Scientist: The target is a cytoplasmic protein from Vulcanimicrobiota bacterium: MSVRFVSEPLLAAGAEYVTSPALSQGEPLLPRRFRWRNEELTIAEVTSTRRSTKDDRGDEYLAKHWYEVRLADGRDALIYFDRKVKRGVPRWWLYSIRSAD

The starting antibody Fv is: VH: EVQLVESGGGLVQPGGSLRLSCAASGYSISDSLTHWVRQAPGKGLEWVGYNNANSGATNYNEKFKGRFTISSDKSKNTAYLQMNSLRAEDTAVYYCSRYDDDTGKYYWGQGTLVTVSS VL: DIQMTQSPSSLSASVGDRVTITCRASQAINDYLAWYQQKPGKAPKLLIYSASSLNTGVPSRFSGSGSGTDFTLTISSLQPEDFATYYCQEFYFPPLTFGQGTKVEIK

Backbone model:
């Protein structure tokens, strides 16, 4: 198994957003494409999402929205959106990425 | 070889603060996530959080609700766990650990004991 | 959060016995599961990573199997040094969680 746990910034590439029944109301709009390091990652499918039910507290422990995705090249990834970021710091992050089997 | 050594544990009164250190050797803390895990006496293992020393990313177990802060100093190859507003239930051995994504292995330090008591 | 339910919480066994410990995840975690051995006063020692991969230096009597939600650690012939507490841990996404442990005791 080839999985990397990185927790590194993602930059949105383009203006297209994912539309999926898996996306809940109140979640951030998920870009279709991201740049990570020297790669472009294109989301093919969102398999699940997770969000804290304690959003009204607004602290850093509850400030992330998690997305399990399948990429167009067959890799799986876990991505998160950090609601509480410093100015100039990306909001989107790659937590882990696994090679296609 | 890869080693992690925790320090800074000790006896502290409720409401007090401690900073724990995790000195890493045999690798750069910028290469992988550094995790903190604790174990109360006679209890199981509980994840505290992680830090990526390169990107600055952190994630915390919500249980600690802003009382604990994880950070790092790349120049000293050391991770830190700042614990504030300590409670008796925070009494535990605190470990740091590292996942190596090249080998798939977790490496653990020996732990440092924190006792929160009057 | 992912919950890890480990069974049994304790067991008694004799040297030479086959021991089986199970771990169930509350959601699918692929093969993102590790098994640890812990002796009193010591840090956890990694036995199995990625559900079934034997860590370097761990005796071949230890094996891991499973994927998705149901995982098993097996000790094919228990040795005196294997009396310890065993933990599973998922490492799929935060918060990372551990099973509650299985204490393996001498009969």
């Amino acid at each position: 198994m080839s999985v990397r746990f990185v927790s590194e910034p993602l930059l949105a590439a383009g203006a297209e957003y994912v539309t999926s029944p898996a996306l809940s109301q109140g979640e951030p709009l998920l870009p279709r494409r991201f740049r990570w390091r020297n790669e472009e990652l294109t989301i093919a499918e969102v398999t699940s999402t997770r969000r804290s039910t304690k959003d009204d507290r607004g602290d850093e422990y509850l400030a992330k929205h998690w997305y399990e995705v399948r990429l167009a090249d067959g890799r799986d990834a876990l991505i998160y959106f950090d609601r509480k970021v410093k100015r100039g710091v990306p909001r989107w992050w790659l937590y882990s990425i696994r090679s296609a089997d | 070889e890869v080693q992690l050594v925790e320090s800074g544990g000790g006896l502290v009164q409720p409401g007090g603060s401690l900073r724990l250190s995790c000195a890493a050797s045999g690798y750069s803390i910028s290469d992988s996530l550094t995790h903190w895990v604790r174990q109360a006496p006679g209890k199981g293992l509980e994840w505290v959080g992680y830090n990526n020393a390169n990107s600055g990313a952190t994630n915390y177990n919500e249980k600690f609700k802003g009382r604990f802060t994880i950070s790092s100093d790349k120049s000293k190859n050391t991770a830190y766990l700042q614990m504030n507003s300590l409670r008796a239930e925070d009494t535990a051995v605190y470990y740091c650990s590292r996942y190596d994504d090249d080998t798939g292995k977790y490496y653990w330090g020996q732990g440092t004991l924190v006792t929160v008591s009057s | 959060d992912i919950q890890m339910t480990q069974s049994p919480s304790s067991l008694s066994a004799s040297v030479g016995d086959r021991v089986t410990i199970t771990c169930r995840a509350s959601q699918a975690i692929n093969d993102y599961l590790a098994w640890y051995q812990q002796k009193p006063g010591k840090a956890p020692k990694l036995l199995i990573y990625s559900a079934s991969s034997l860590n370097t230096g761990v005796p071949s009597r230890f094996s891991g199997s499973g994927s998705g939600t149901d995982f098993t650690l097996t000790i094919s012939s228990l040795q005196p040094e294997d009396f310890a507490t065993y933990y599973c841990q998922e490492f799929y996404f935060p918060p990372l969680t551990f099973g509650q442990g299985t204490k393996v005791e001498i009969k």

Colleague: All structures and binding effects here come from computer models, not measurements.

Scientist: Numbering the antibody's heavy chain (HC) and light chain (LC) each sequentially, what does LC Y92N in CDR-L3 do?

Colleague: Predicted affinity holds about level, and the starting design remains the incumbent. The tyrosine hydrogen-bonds to target E68 and rests against E68 and L78. The shorter asparagine only grazes them, and LC Y32 loses contact with target F5. The contacts don't explain why these losses are tolerated.

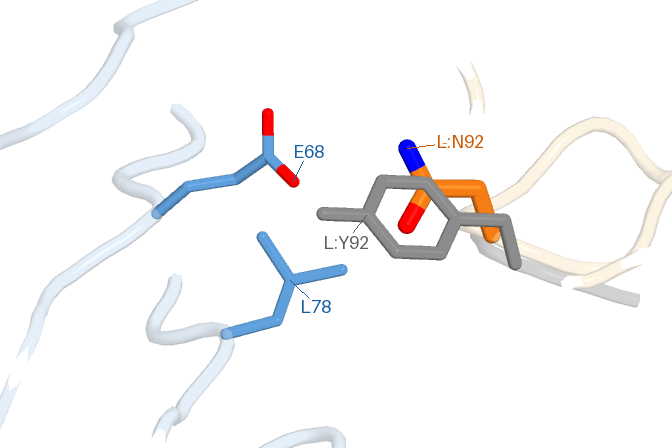
LC Y92N is shown with target E68 and L78, with the old side chain gray, the new one orange and target residues blue. Each close-up shows one of several predicted models, with close polar atoms joined by dashes; a bond that most other predictions lack is treated as absent in the text.

Scientist: What about LC D31M, in CDR-L1?

Colleague: Predicted affinity falls. The aspartate forms a salt bridge with target R98, whereas methionine lies against target M1. That contact and a new backbone hydrogen bond between HC E62 and target R57 apparently cannot make up for the charge pair.

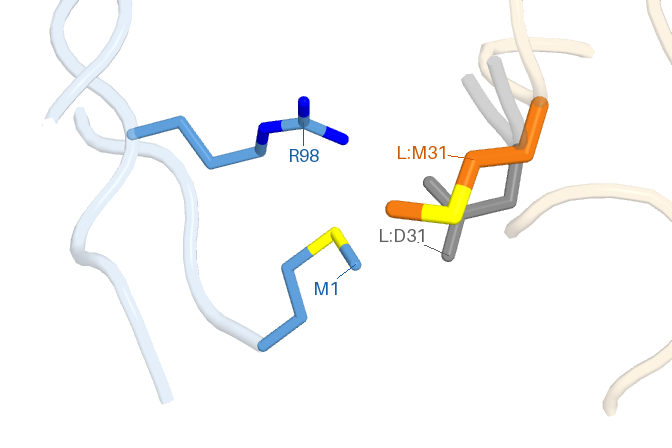
LC D31M is shown with target M1 and R98.

Scientist: And LC P94Y, in CDR-L3?

Colleague: It falls sharply in predicted affinity. The proline nestles against target W66 and Y95, while the tyrosine design cannot be placed reliably. A compact ring that constrains the loop probably suits this aromatic surface better.

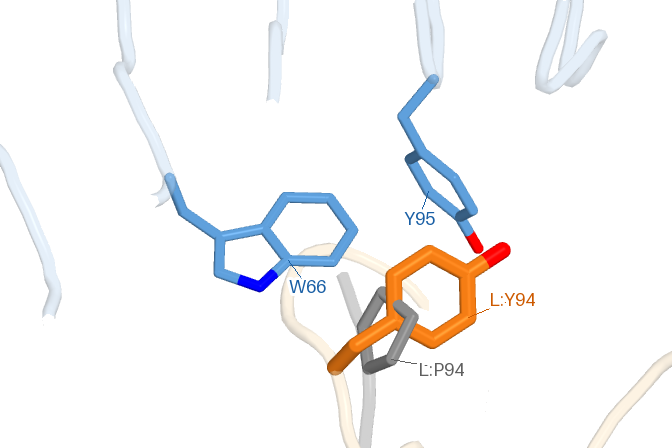
LC P94Y is laid onto the earlier design's pose beside target W66 and Y95.

Scientist: How does HC T58S + LC S50D fare?

Colleague: Predicted affinity falls steeply. In CDR-H2, either residue at HC 58 only brushes target K64. In CDR-L2, the serine skims target M1, and the aspartate skims M1 and V3. HC S55 also gains contact with target W93. These small shifts don't explain the fall, and neither replacement can be singled out.

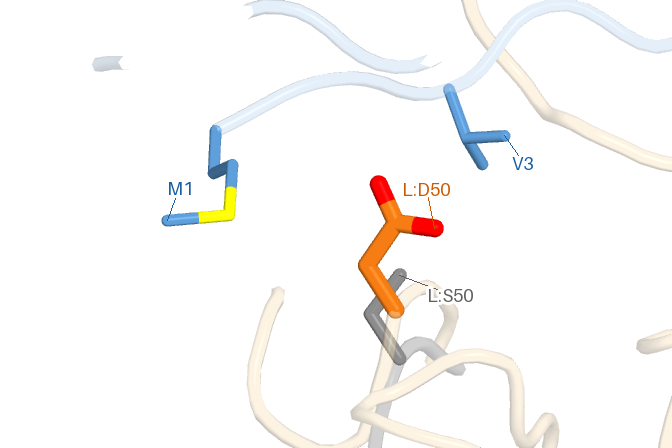
LC S50D is shown with target M1 and V3.

Scientist: What happens with LC L96F, in CDR-L3?

Colleague: There is a large fall in predicted affinity. The leucine makes only glancing contact with target Y95, and phenylalanine yields no dependable model of the complex. The larger ring may lack room.

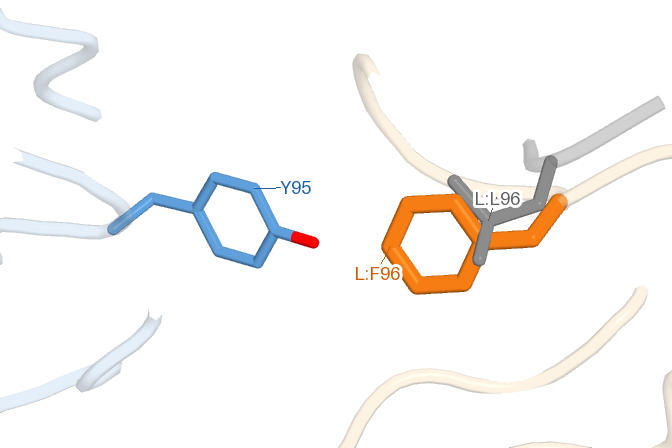
LC L96F appears beside target Y95.

Scientist: Back in CDR-L1, what does LC D31R do?

Colleague: Predicted affinity falls a long way. The replacement removes the acid that pairs with target R98, and the binding arrangement becomes uncertain. Repulsion between the arginines is a plausible cause, consistent with the milder loss from neutral methionine.

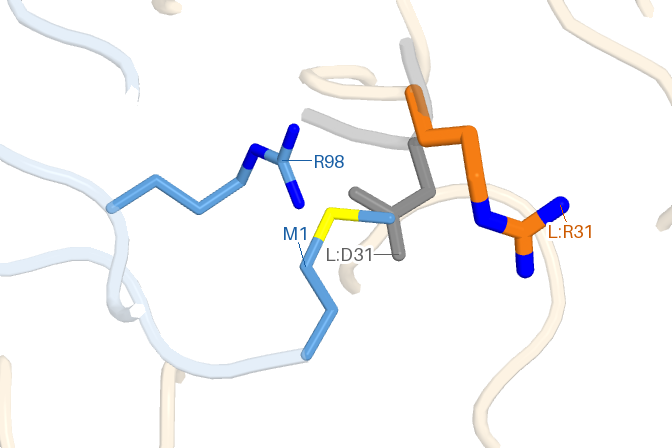
LC D31R appears with target M1 and R98.

Scientist: And next door, LC Y32R?

Colleague: That brings a steep fall in predicted affinity. The tyrosine lies against target V3, F5 and R98. Arginine keeps the V3 contact and forms a salt bridge with target D76, but leaves F5 and puts positive charge near R98. Those costs seem to dominate, even though HC S55, HC D101 and LC L96 gain contacts with target W93, V6 and F5, respectively.

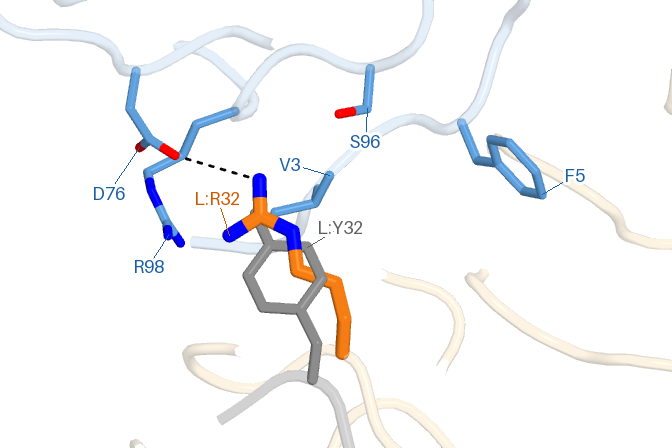
LC Y32R is shown among target V3, F5, D76, S96 and R98.

Scientist: What about HC N54K, in CDR-H2?

Colleague: Predicted affinity rises, and this design becomes the incumbent. The asparagine has no consistent target partner, and the lysine sits near target R37, a like charge that would ordinarily repel it. The contacts leave the gain unexplained.

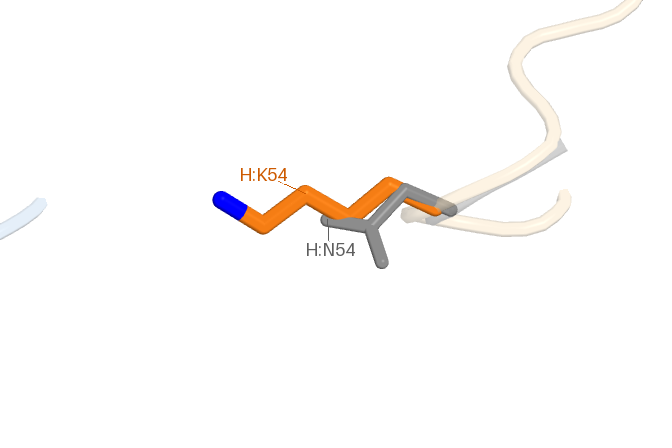
HC N54K is shown with no target residue close enough to draw.

Scientist: With HC K54 in place, what does HC Y99R in CDR-H3 do?

Colleague: It raises predicted affinity, so the incumbent now carries both replacements. Arginine lies against target F5 as the tyrosine does, and adds a hydrogen bond to the backbone of target V3. Its long chain probably preserves the packing while its tip reaches a carbonyl on the target strand.

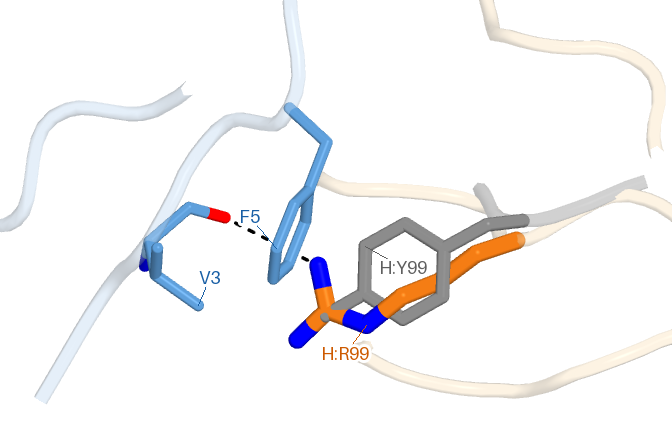
HC Y99R appears with target V3 and F5.

Scientist: How about HC N59Y + LC D31L?

Colleague: Predicted affinity falls. In CDR-H2, tyrosine keeps the asparagine's packing against target K64 and reaches W66, but gives up the hydrogen bond to K64. The LC leucine loses the salt bridge to target R98 and finds no lasting partner. HC contacts with target S7, Y61 and L62 also drop away. The lost acid fits the earlier LC 31 results, but the blame cannot be divided here.

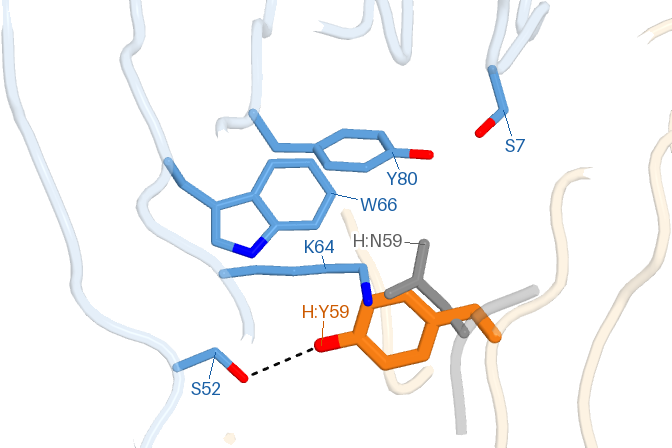
HC N59Y is shown among target S7, S52, K64, W66 and Y80.

Scientist: What comes of HC Y50Q + HC D101M?

Colleague: A large fall in predicted affinity. In CDR-H2, the tyrosine hydrogen-bonds to target S7 and touches both S7 and Y95, while glutamine bonds to and touches only Y95. In CDR-H3, methionine still hydrogen-bonds to the target F5 backbone, using its own backbone, but loses the aspartate's contact with target R4. HC R99 also loses its bond to target V3, and contacts around target K64 rearrange. Together, the replacements probably loosen the hold on the target's N-terminal stretch.

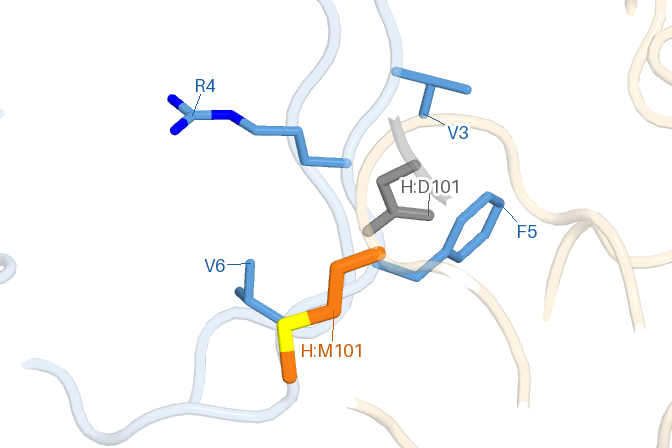
HC D101M is shown along target V3, R4, F5 and V6.

Scientist: And HC Y50L + LC P95W?

Colleague: Predicted affinity falls heavily, and no trustworthy arrangement emerges. Leucine lacks the tyrosine's hydroxyl for bonding to target S7, while bulky tryptophan replaces a CDR-L3 proline that just grazes target R50. Either or both could be responsible.

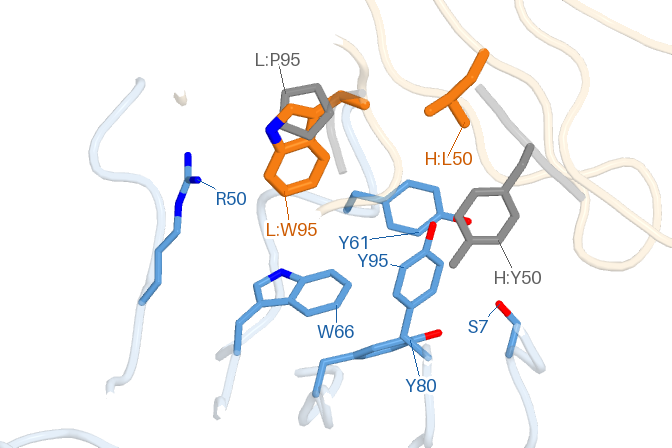
HC Y50L + LC P95W is shown with target S7, R50, Y61, W66, Y80 and Y95.

Scientist: What does LC F93I do in CDR-L3?

Colleague: Predicted affinity is essentially unchanged, so the incumbent stays. Phenylalanine rests against target R50 and L78, and isoleucine against R50 and W66. It looks like an even trade of hydrophobic contact.

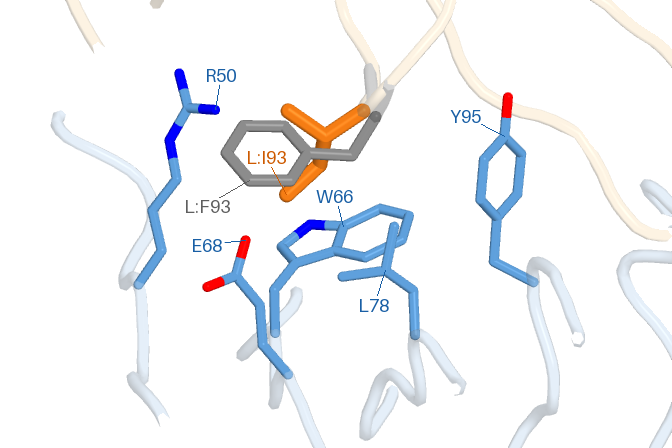
LC F93I appears among target R50, W66, E68, L78 and Y95.

Scientist: And HC R99M, in CDR-H3?

Colleague: Predicted affinity falls. Methionine still meets target F5 but loses the hydrogen bond to the V3 backbone, and HC D101 loses its bond to the F5 backbone. Tyrosine, methionine and arginine all touch F5, so arginine's advantage probably lies in its polar tip.

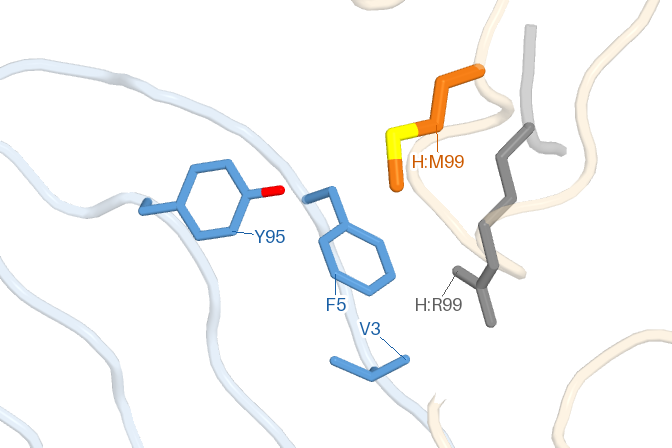
HC R99M is shown with target V3, F5 and Y95.

Scientist: How does LC D31E compare, in CDR-L1?

Colleague: Predicted affinity holds steady, and the incumbent keeps its aspartate. Glutamate preserves the salt bridge to target R98, although LC Y32 no longer lies against that arginine. Charge seems to matter more than length here.

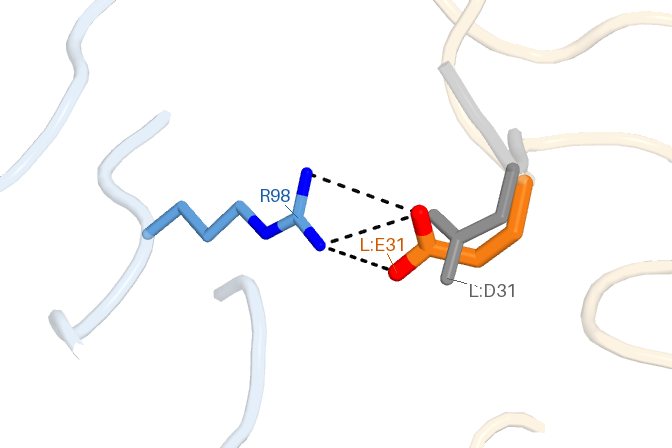
LC D31E appears beside target R98.

Scientist: What about HC Y106F + LC F93I?

Colleague: Predicted affinity rises, making this the incumbent. The isoleucine keeps the phenylalanine's contacts with target R50 and L78 and adds W66, while HC E62 loses touch with target L62. Neither residue at HC 106, in CDR-H3, steadily engages the target. Since LC F93I alone is neutral, the gain presumably comes from HC Y106F or the combination, though the contacts don't show how removing that hydroxyl helps.

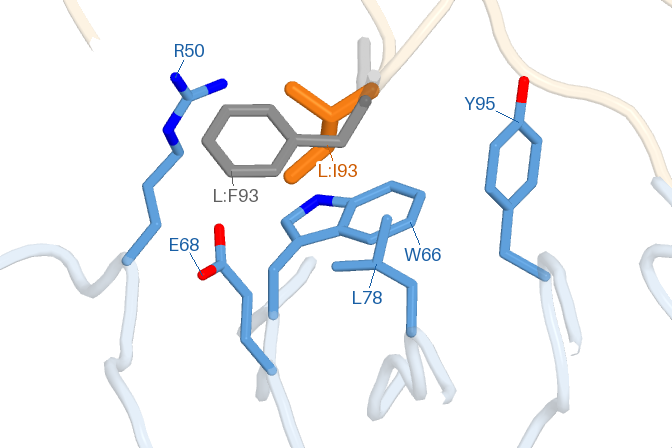
LC F93I is shown with target R50, W66, E68, L78 and Y95.

Scientist: Which design is best overall?

Colleague: HC N54K + HC Y99R + HC Y106F + LC F93I has a confidently modelled interface and predicted affinity far above the start: VH: EVQLVESGGGLVQPGGSLRLSCAASGYSISDSLTHWVRQAPGKGLEWVGYNNAKSGATNYNEKFKGRFTISSDKSKNTAYLQMNSLRAEDTAVYYCSRRDDDTGKFYWGQGTLVTVSS VL: DIQMTQSPSSLSASVGDRVTITCRASQAINDYLAWYQQKPGKAPKLLIYSASSLNTGVPSRFSGSGSGTDFTLTISSLQPEDFATYYCQEFYIPPLTFGQGTKVEIK

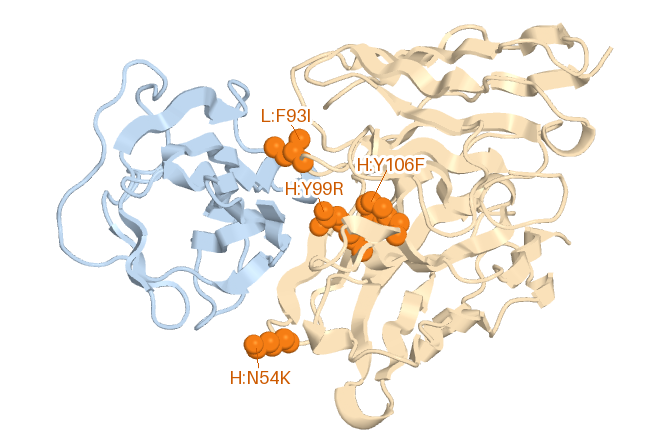
The whole final complex shows the target in pale blue, the binder in pale orange and the side chains that differ from the start as orange spheres.

Scientist: What does this target want from a binder?

Colleague: The predictions favor packing around target F5, supplied by HC L33, HC R99, LC Y32 and LC F91, together with hydrogen bonds along the nearby target backbone from HC R99, HC D101 and HC N52. They favor an acid at LC 31 facing target R98, and a compact proline at LC 94 against target W66 and Y95. LC 93 accepts either hydrophobic residue tried. HC Y50, spanning target S7 and Y95, looks worth keeping, although it is only replaced in pairs. HC K54 is favored, as is HC F106 alongside LC I93, for unclear reasons. The predictions argue against arginine at LC 31 or 32, near target R98, and against bulky aromatics at LC 94 or 96.